A minibinder against the ribosomal silencing factor RsfS: mutations at a helical interface

The target is RsfS from Cyanophyceae, a protein that keeps the ribosomal subunits from joining. The sequence used here may be only one domain of it.

Target sequence: MSENLPSSPTLVSNNAAKEDESKIAAMLAAEAADDRKGGDILLLDVAEVSYLADYFVIVTGFSKAQVRAIAQSIQEKLETQLQRVPRQIEGQAEGTWVLLDYGDLIVHILMSQEREFYNLEAFWGHAETIKYPLAS

The chemical problem is a mixed surface. The target offers a broad run of aromatic and greasy side chains (Y51, L52, W97, L99, F117, Y118, L120, F123 and W124), but charged groups are set among them: R87, E90, E94, D101 and E114. A binder has to cover the first group without burying charge badly against the second.

The starting design is a 69-residue helical minibinder. Its helix 2 runs past Y51, L52 and E90, helix 3 lies across the centre of the site, and a loop and helix 4 reach F117, Y118, F123 and W124.

Starting binder sequence: MTIEELLEKIEEALEMSPEEAAKMAEEVAKEAKKDESLFNEGMALRGVGGEPEGLEKLAEMLEERLKNQ

Here is the predicted structure of the unmutated complex.
Amino acid sequence: MSENLPSSPTLVSNNAAKEDESKIAAMLAAEAADDRKGGDILLLDVAEVSYLADYFVIVTGFSKAQVRAIAQSIQEKLETQLQRVPRQIEGQAEGTWVLLDYGDLIVHILMSQEREFYNLEAFWGHAETIKYPLAS
Amino acid sequence: MTIEELLEKIEEALEMSPEEAAKMAEEVAKEAKKDESLFNEGMALRGVGGEPEGLEKLAEMLEERLKNQ
């Protein structure tokens, strides 16, 4: 018998369960980015302040090759563990800024110059932020 | 698409509800990215969506580019 019964304490509403799924996806994306040495990995809980998504994940890549590798790592992890594929992928050919759009989760992977100049996380300064990795 | 045209669209989005602005931002971003010189602005617009503070900052950045043309 498994000690991790799925019927234990998920007594919250369907909306809370869907928010957990989006957070799980965001955390896995962050893990996949970290597996490829992505920098300054940040998760933004934007569900209450954005129409677009529930979570943003922002990752710095330090070369075009690394940006693309991080994007691939995220896609592989989310597909294998959550059976999710992106609705849209933008910027892969350029490699300086790749966007993965999963609907409820949007991932931005960009080089440090672009991240510093555009400073996307500042636009969402009212969102709750989570730095990855979490304190262990 | 030109810097002036992109700025006009962002200014129009600032007069909309966040939901309407987000839809417009998505369409405008697709067009902006066709011009390599506006690719990053198109991507930033996707990251901002309809959020008014983000749209204002992006408009300011574009205005600065126009002054330095």

Everything below, poses and rankings alike, was computed; no binding was measured in the laboratory. Each mutant was built on the template, meaning the best-ranked design up to that point, and was compared with it.

Mutant 1. K57Q changed a helix 4 residue at the edge of the interface. In the template, the binder's K57 lay against the target's F123. The mutation removed a positive charge but kept a fairly long, polar side chain. It was predicted to be tolerated, with no real change in rank, and the template stayed as it was. Q57 still rested on F123, so the charge itself probably contributed little there.

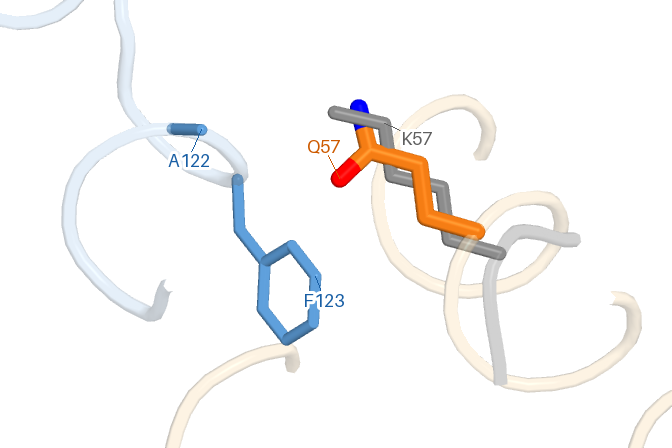
Close-up of K57Q beside the target's A122 and F123, with the old side chain in gray, the new one in orange and the target's residues in blue. Throughout, dashed lines are the polar contacts of just the one model drawn; only those that persist from model to model count as bonds in the text.

Mutant 2. E53M, also in helix 4, replaced an acid with a greasy side chain of similar length. E53 had made only slight contact with the target's F123 and H126. The ranking hardly moved, and the template was retained. M53 made equally light contact, now with A122, F123 and G125. A side chain so loosely engaged probably had little to gain from becoming hydrophobic.

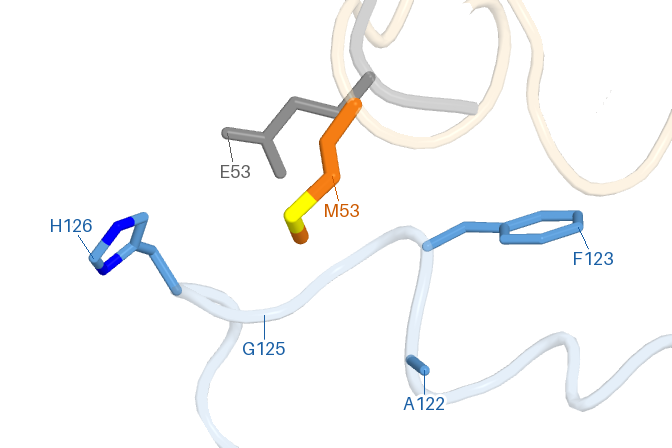
Close-up of E53M with the target's A122, F123, G125 and H126.

Mutant 3. K23L exchanged a charged residue for a hydrophobic one in helix 2. K23 had no lasting contact with the target. The mutant ranked level with the template, which was not replaced. L23 found no steady partner either, which fits a position that lies outside the working interface.

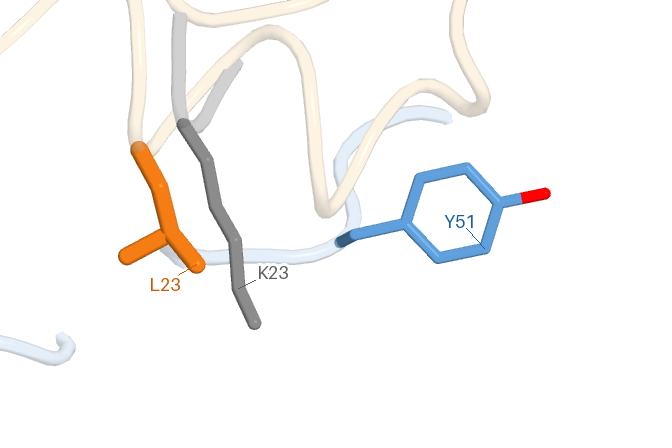
Close-up of K23L, with the target's Y51 drawn.

Mutant 4. A44F put a large aromatic ring in the middle of helix 3, where the small A44 had touched only the target's Y118. The mutation was predicted to be advantageous, and A44F became the template. F44 kept Y118 and added L120. Around it, the binder's E51 and E53 settled against F123, while A22 lost L52 and K57 lost F123. The likely reason is size: the ring covered greasy surface that alanine was too short to reach.

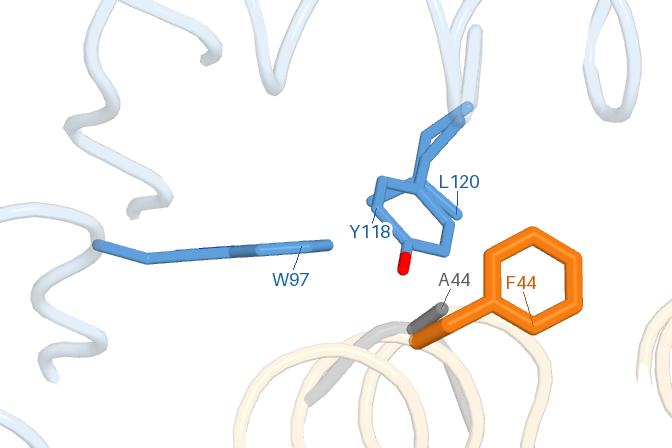
Close-up of A44F with the target's W97, Y118 and L120.

Mutant 5. E51H altered the loop between helices 3 and 4. E51 sat against two aromatic residues of the target, F123 and W124, and offered them a negative charge. This mutant ranked better and was carried forward. H51 held both contacts, and its side chain gained a hydrogen bond to the backbone of F123. Elsewhere, the binder's E26 formed a salt bridge with R87, K33 packed against E90, and F44 reached F123. An aromatic, polar side chain probably suits this spot better than an acid.

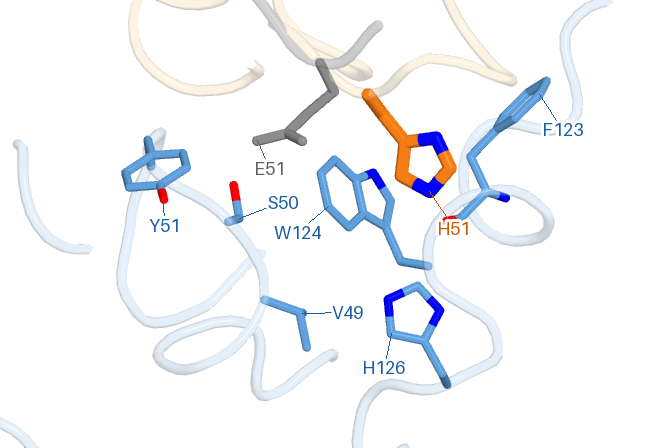
Close-up of E51H with the target's V49, S50, Y51, F123, W124 and H126.

Mutant 6. R46M removed a charge from helix 3. R46 had salt bridges to the target's E90 and D101 and lay along L99, but it was also close to the like-charged R87. Despite the lost salt bridges, the mutation was predicted to strengthen binding, and it joined the template. M46 kept L99. The binder's A22 now met Y51 and F39 met E90, whereas E26 lost its salt bridge with R87 and E41 its hydrogen bond to Y118. Perhaps an uncharged side chain against L99, free of the repulsion from R87, was worth more than the ion pairs.

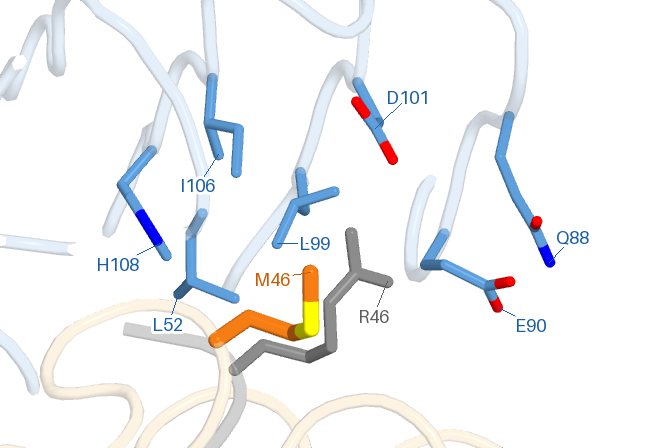
Close-up of R46M with the target's L52, Q88, E90, L99, D101, I106 and H108.

Mutant 7. F44M returned to the helix 3 position that had received a phenylalanine. F44 now touched the target's Y118, L120 and F123, and methionine is also hydrophobic but flexible and not aromatic. It ranked far worse, so F44 was kept. M44 touched the same three residues, and the mutant even regained the E26 salt bridge to R87 and the E41 hydrogen bond to Y118, though E53 let go of F123. The contact list therefore explains little; the loss of an aromatic ring among aromatic neighbours is the likeliest cause.

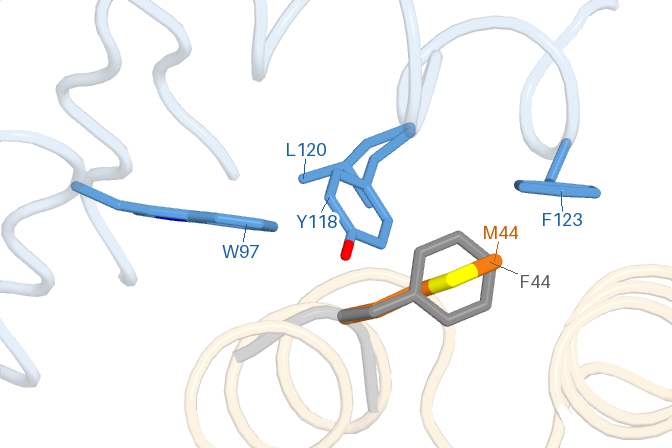
Close-up of F44M with the target's W97, Y118, L120 and F123.

Mutant 8. E26Y changed a helix 2 residue that lay on the target's L52 with its negative charge near another, D101. Tyrosine is larger, aromatic and neutral, with a polar hydroxyl. The mutant was predicted to bind more strongly than the template and replaced it. Y26 stayed on L52 and made a hydrogen bond to D101. Swapping a repulsive charge for a neutral polar group probably accounts for the gain.

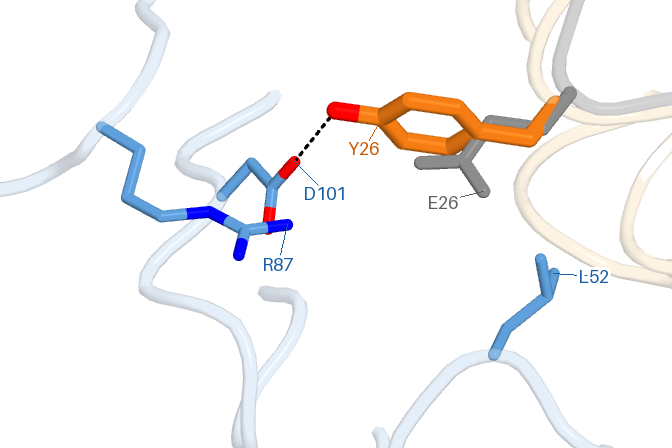
Close-up of E26Y with the target's L52, R87 and D101.

Mutant 9. K57S went back to helix 4 and shortened the side chain that rested on the target's F123. Its rank was essentially unchanged, and the template stood. S57 still touched F123, and the binder's K33 picked up a salt bridge with E90. As with glutamine earlier, losing the positive charge seemed to cost nothing, and here a shorter side chain sufficed too.

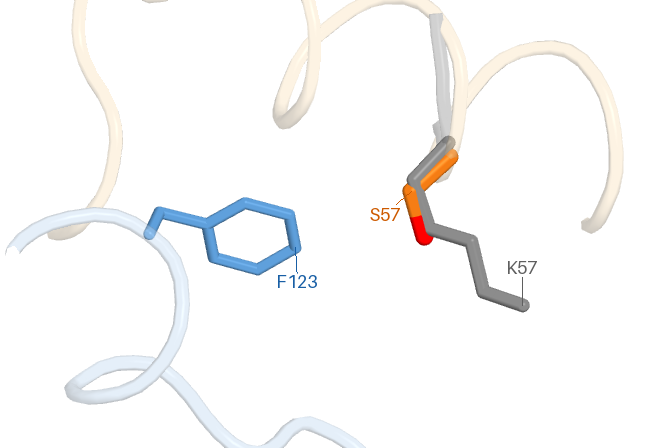
Close-up of K57S with the target's F123.

Mutant 10. M43L was a conservative swap at the centre of helix 3, where M43 packed against four target residues: E90, W97, V98 and L99. It was predicted to be highly damaging and was dropped. L43 held E90, W97 and L99 but not V98, while K33 gained a salt bridge with E90 and E41 a hydrogen bond to Y118. Leucine is hydrophobic too, so the difference probably lies in shape, with the longer, unbranched methionine filling the space better.

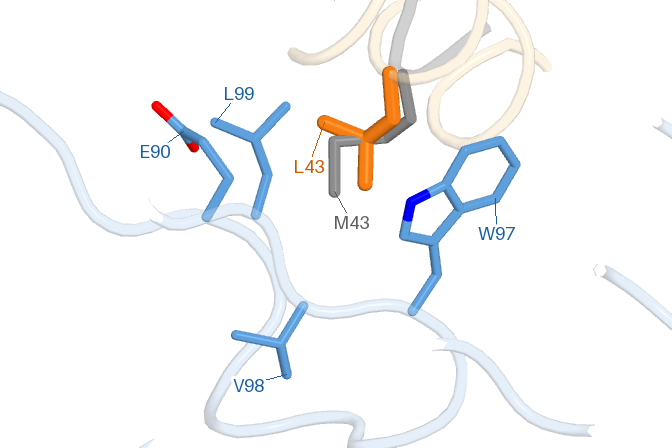
Close-up of M43L with the target's E90, W97, V98 and L99.

Mutant 11. G47A added a single methyl group near the end of helix 3. G47 had no side chain to offer, but its backbone made a hydrogen bond to the target's W124. The mutant ranked far below the template, which was kept. A47 touched L120 and the hydrogen bond was gone. Y26 also lost L52, M43 lost V98, and F39 moved from E90 to E94, while F44 gained W97 and K33 paired with E90. Even a methyl group was probably too bulky for so close an approach.

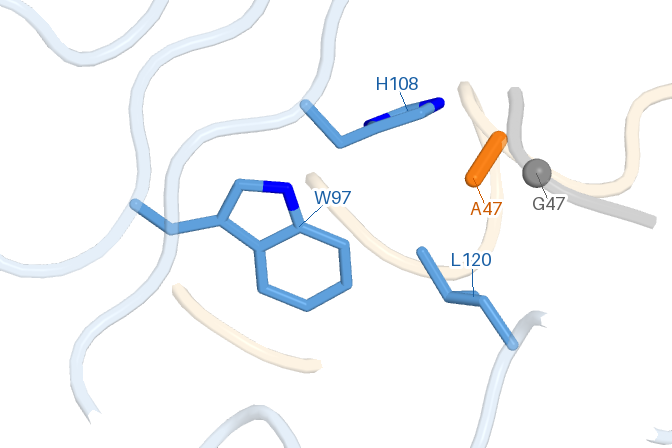
Close-up of G47A with the target's W97, H108 and L120.

Mutant 12. A22L enlarged a small helix 2 residue that lay against the target's Y51. The change was predicted to weaken binding severely, and A22 was retained. L22 met L52 instead of Y51. Y26 shifted from L52 to Q88, F39 from E90 to E94, and M46 lost L99, although K33 gained a salt bridge with E90. The added bulk probably pushed helix 2 out of its preferred fit.

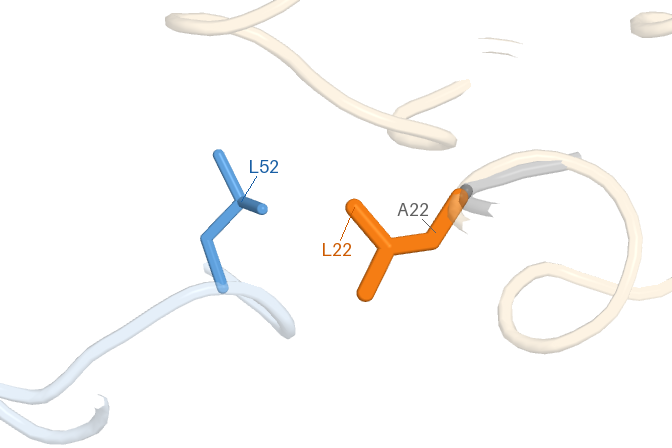
Close-up of A22L with the target's L52, the old binder laid onto the new pose.

Mutant 13. L45G stripped the side chain from a helix 3 residue that only grazed the target's L52. It ranked far worse and was not adopted. G45 had no steady contact, A22 lost Y51, M61 lost F117, and F39 exchanged E90 for E94; K33 and M46 both gained contact with E90. So slight a direct contact cannot explain so large a drop. Leucine's bulk may instead have helped hold the binder itself together.

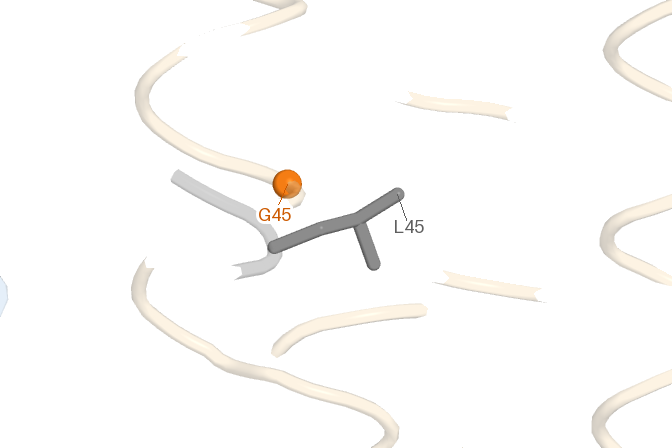
Close-up of L45G, where no target residue is near enough to be drawn.

Mutant 14. F39N replaced an aromatic residue at the start of helix 3 with a small polar one. F39 had lain over the target's E90 and G91. The mutant ranked worse, though not drastically so, and the template remained. N39 made only faint contact with the same two residues, and M43 lost V98. New polar contacts, K33 with E90 and N40 with Y118, did not make up the difference. The smaller side chain probably covered too little surface.

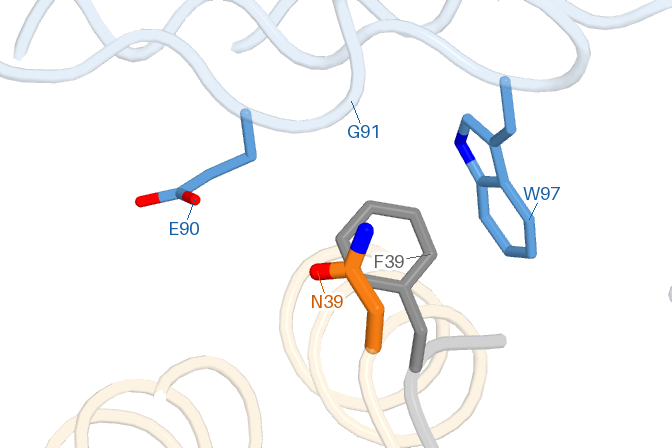
Close-up of F39N with the target's E90, G91 and W97.

Mutant 15. M43I tried a branched side chain at the central helix 3 position, against the target's E90, W97, V98 and L99. This too was predicted to be severely damaging, and M43 stayed. I43, like leucine before it, kept every contact but V98. Y26 traded L52 for a hydrogen bond to Q88, F39 lost E90 and E53 lost F123, while K33 and E41 gained polar contacts with E90 and Y118. Again, a shorter, branched side chain seems a poor substitute for methionine.

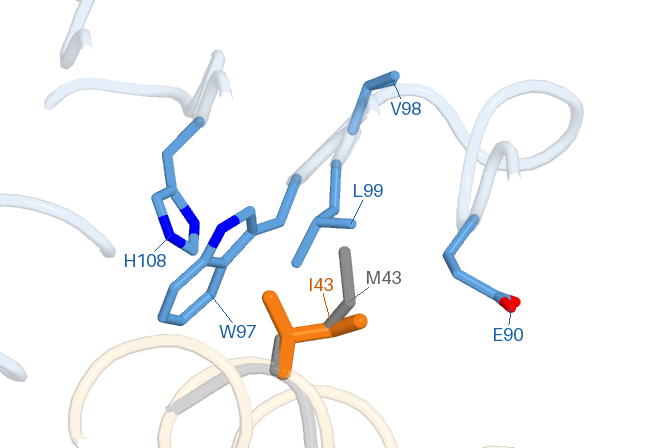
Close-up of M43I with the target's E90, W97, V98, L99 and H108.

Mutant 16. M61F placed an aromatic ring in helix 4, where M61 packed against the target's F117 and Y118. The ranking fell a long way, and the mutation was discarded. F61 kept F117 but lost Y118, even as E41 formed a hydrogen bond to Y118 and K33 a salt bridge with E90. The rigid ring probably fitted less well than the flexible methionine.

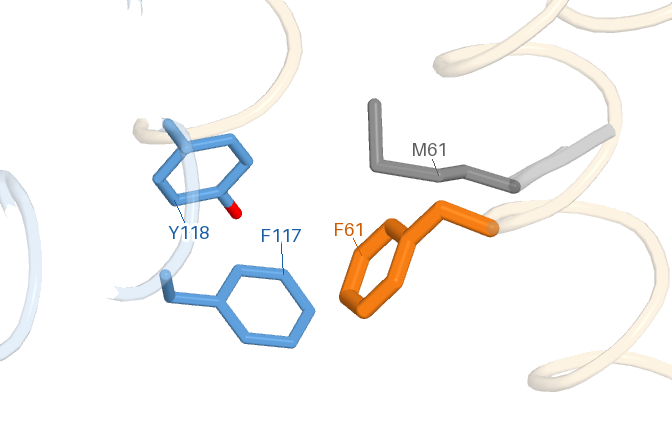
Close-up of M61F with the target's F117 and Y118.

Mutant 17. N40L made a polar helix 3 residue hydrophobic. N40 sat between the target's W97 and Y118, both aromatic. The mutant was ranked far worse, leaving the template unchanged. L40 kept both contacts and added E114, yet A22 lost Y51, Y26 lost L52 and F39 swapped E90 for E94; F44 gained W97 and K33 paired with E90. A greasy side chain beside the acidic E114 is a plausible source of the trouble.

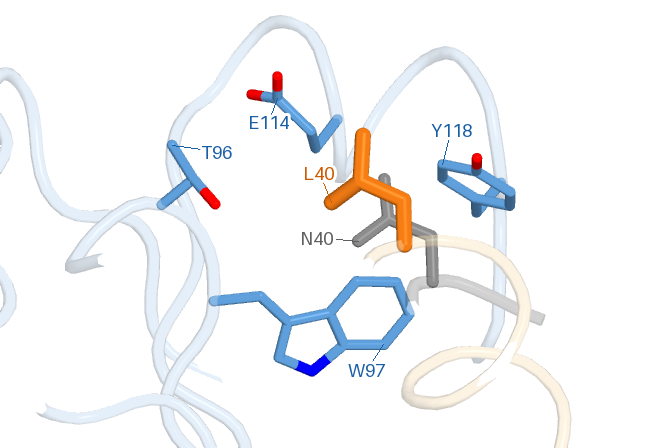
Close-up of N40L with the target's T96, W97, E114 and Y118.

Mutant 18. G47L tested a much larger side chain at the glycine whose backbone bonded to the target's W124. The prediction was strongly unfavourable, and G47 was kept. L47 touched F56, I58, H108, L120 and W124, but the backbone hydrogen bond disappeared, as did F39's contact with E90, F44's with F123 and H51's hydrogen bond to F123. K33 did pair with E90. With alanine also damaging, the likely lesson is that this position has no room for a side chain.

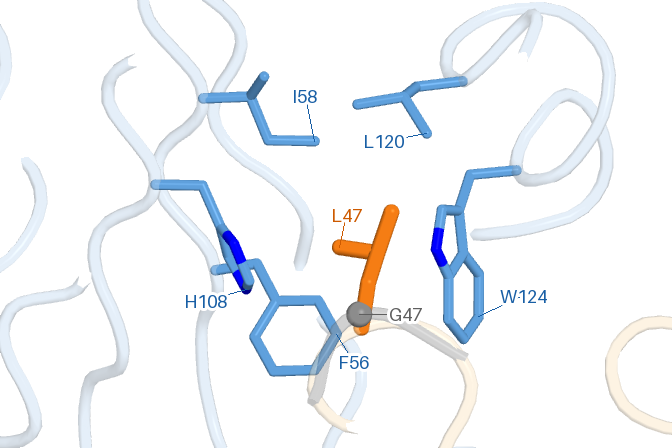
Close-up of G47L with the target's F56, I58, H108, L120 and W124.

The overall best design was therefore the template set by E26Y, which carries E26Y/A44F/R46M/E51H relative to the start. It ranked far better than the starting design, and its modelled interface was a confident one.

Final binder sequence: MTIEELLEKIEEALEMSPEEAAKMAYEVAKEAKKDESLFNEGMFLMGVGGHPEGLEKLAEMLEERLKNQ

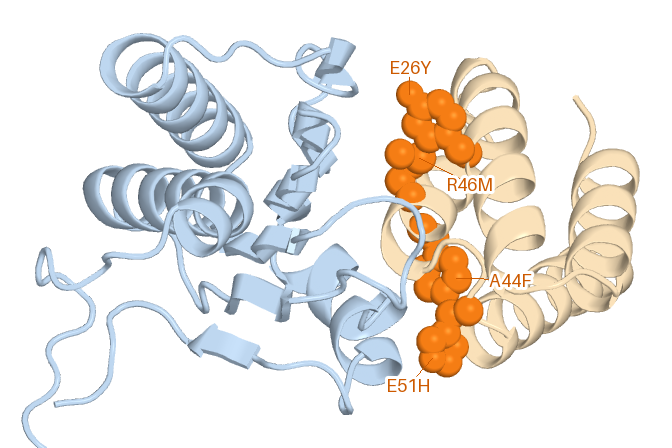
The whole final complex, with the target in pale blue, the binder in pale orange and the side chains that differ from the start as orange spheres.

What does this target want from a binder? The predictions favor a helix 3 that carries most of the interface. Position 44 wants an aromatic ring against Y118, L120 and F123, since both alanine and methionine ranked below phenylalanine. Position 43 wants methionine over W97, V98 and L99; leucine and isoleucine were both poor. Position 46 did better with neutral methionine on L99 than with arginine, and position 39 favors phenylalanine over asparagine near E90 and G91. N40 should stay polar as far as the one leucine test shows, and G47 should stay glycine, keeping its backbone close to W124.

Around that core, position 26 favors a neutral tyrosine that can cover L52 and hydrogen-bond to D101, and position 22 a small residue beside Y51. The loop at 51 favors histidine over glutamate against F123 and W124, and position 61 methionine over phenylalanine. L45 matters despite hardly touching the target. Positions 23, 53 and 57 tolerated the changes tried, so they offer freedom but little predicted gain.

What to avoid is acid near D101 or against the F123 and W124 aromatics, extra bulk at 22 or 47, and trust in contact counts alone. Several poor mutants gained contacts, and the salt bridge between K33 and E90 appeared in many of them without rescuing any.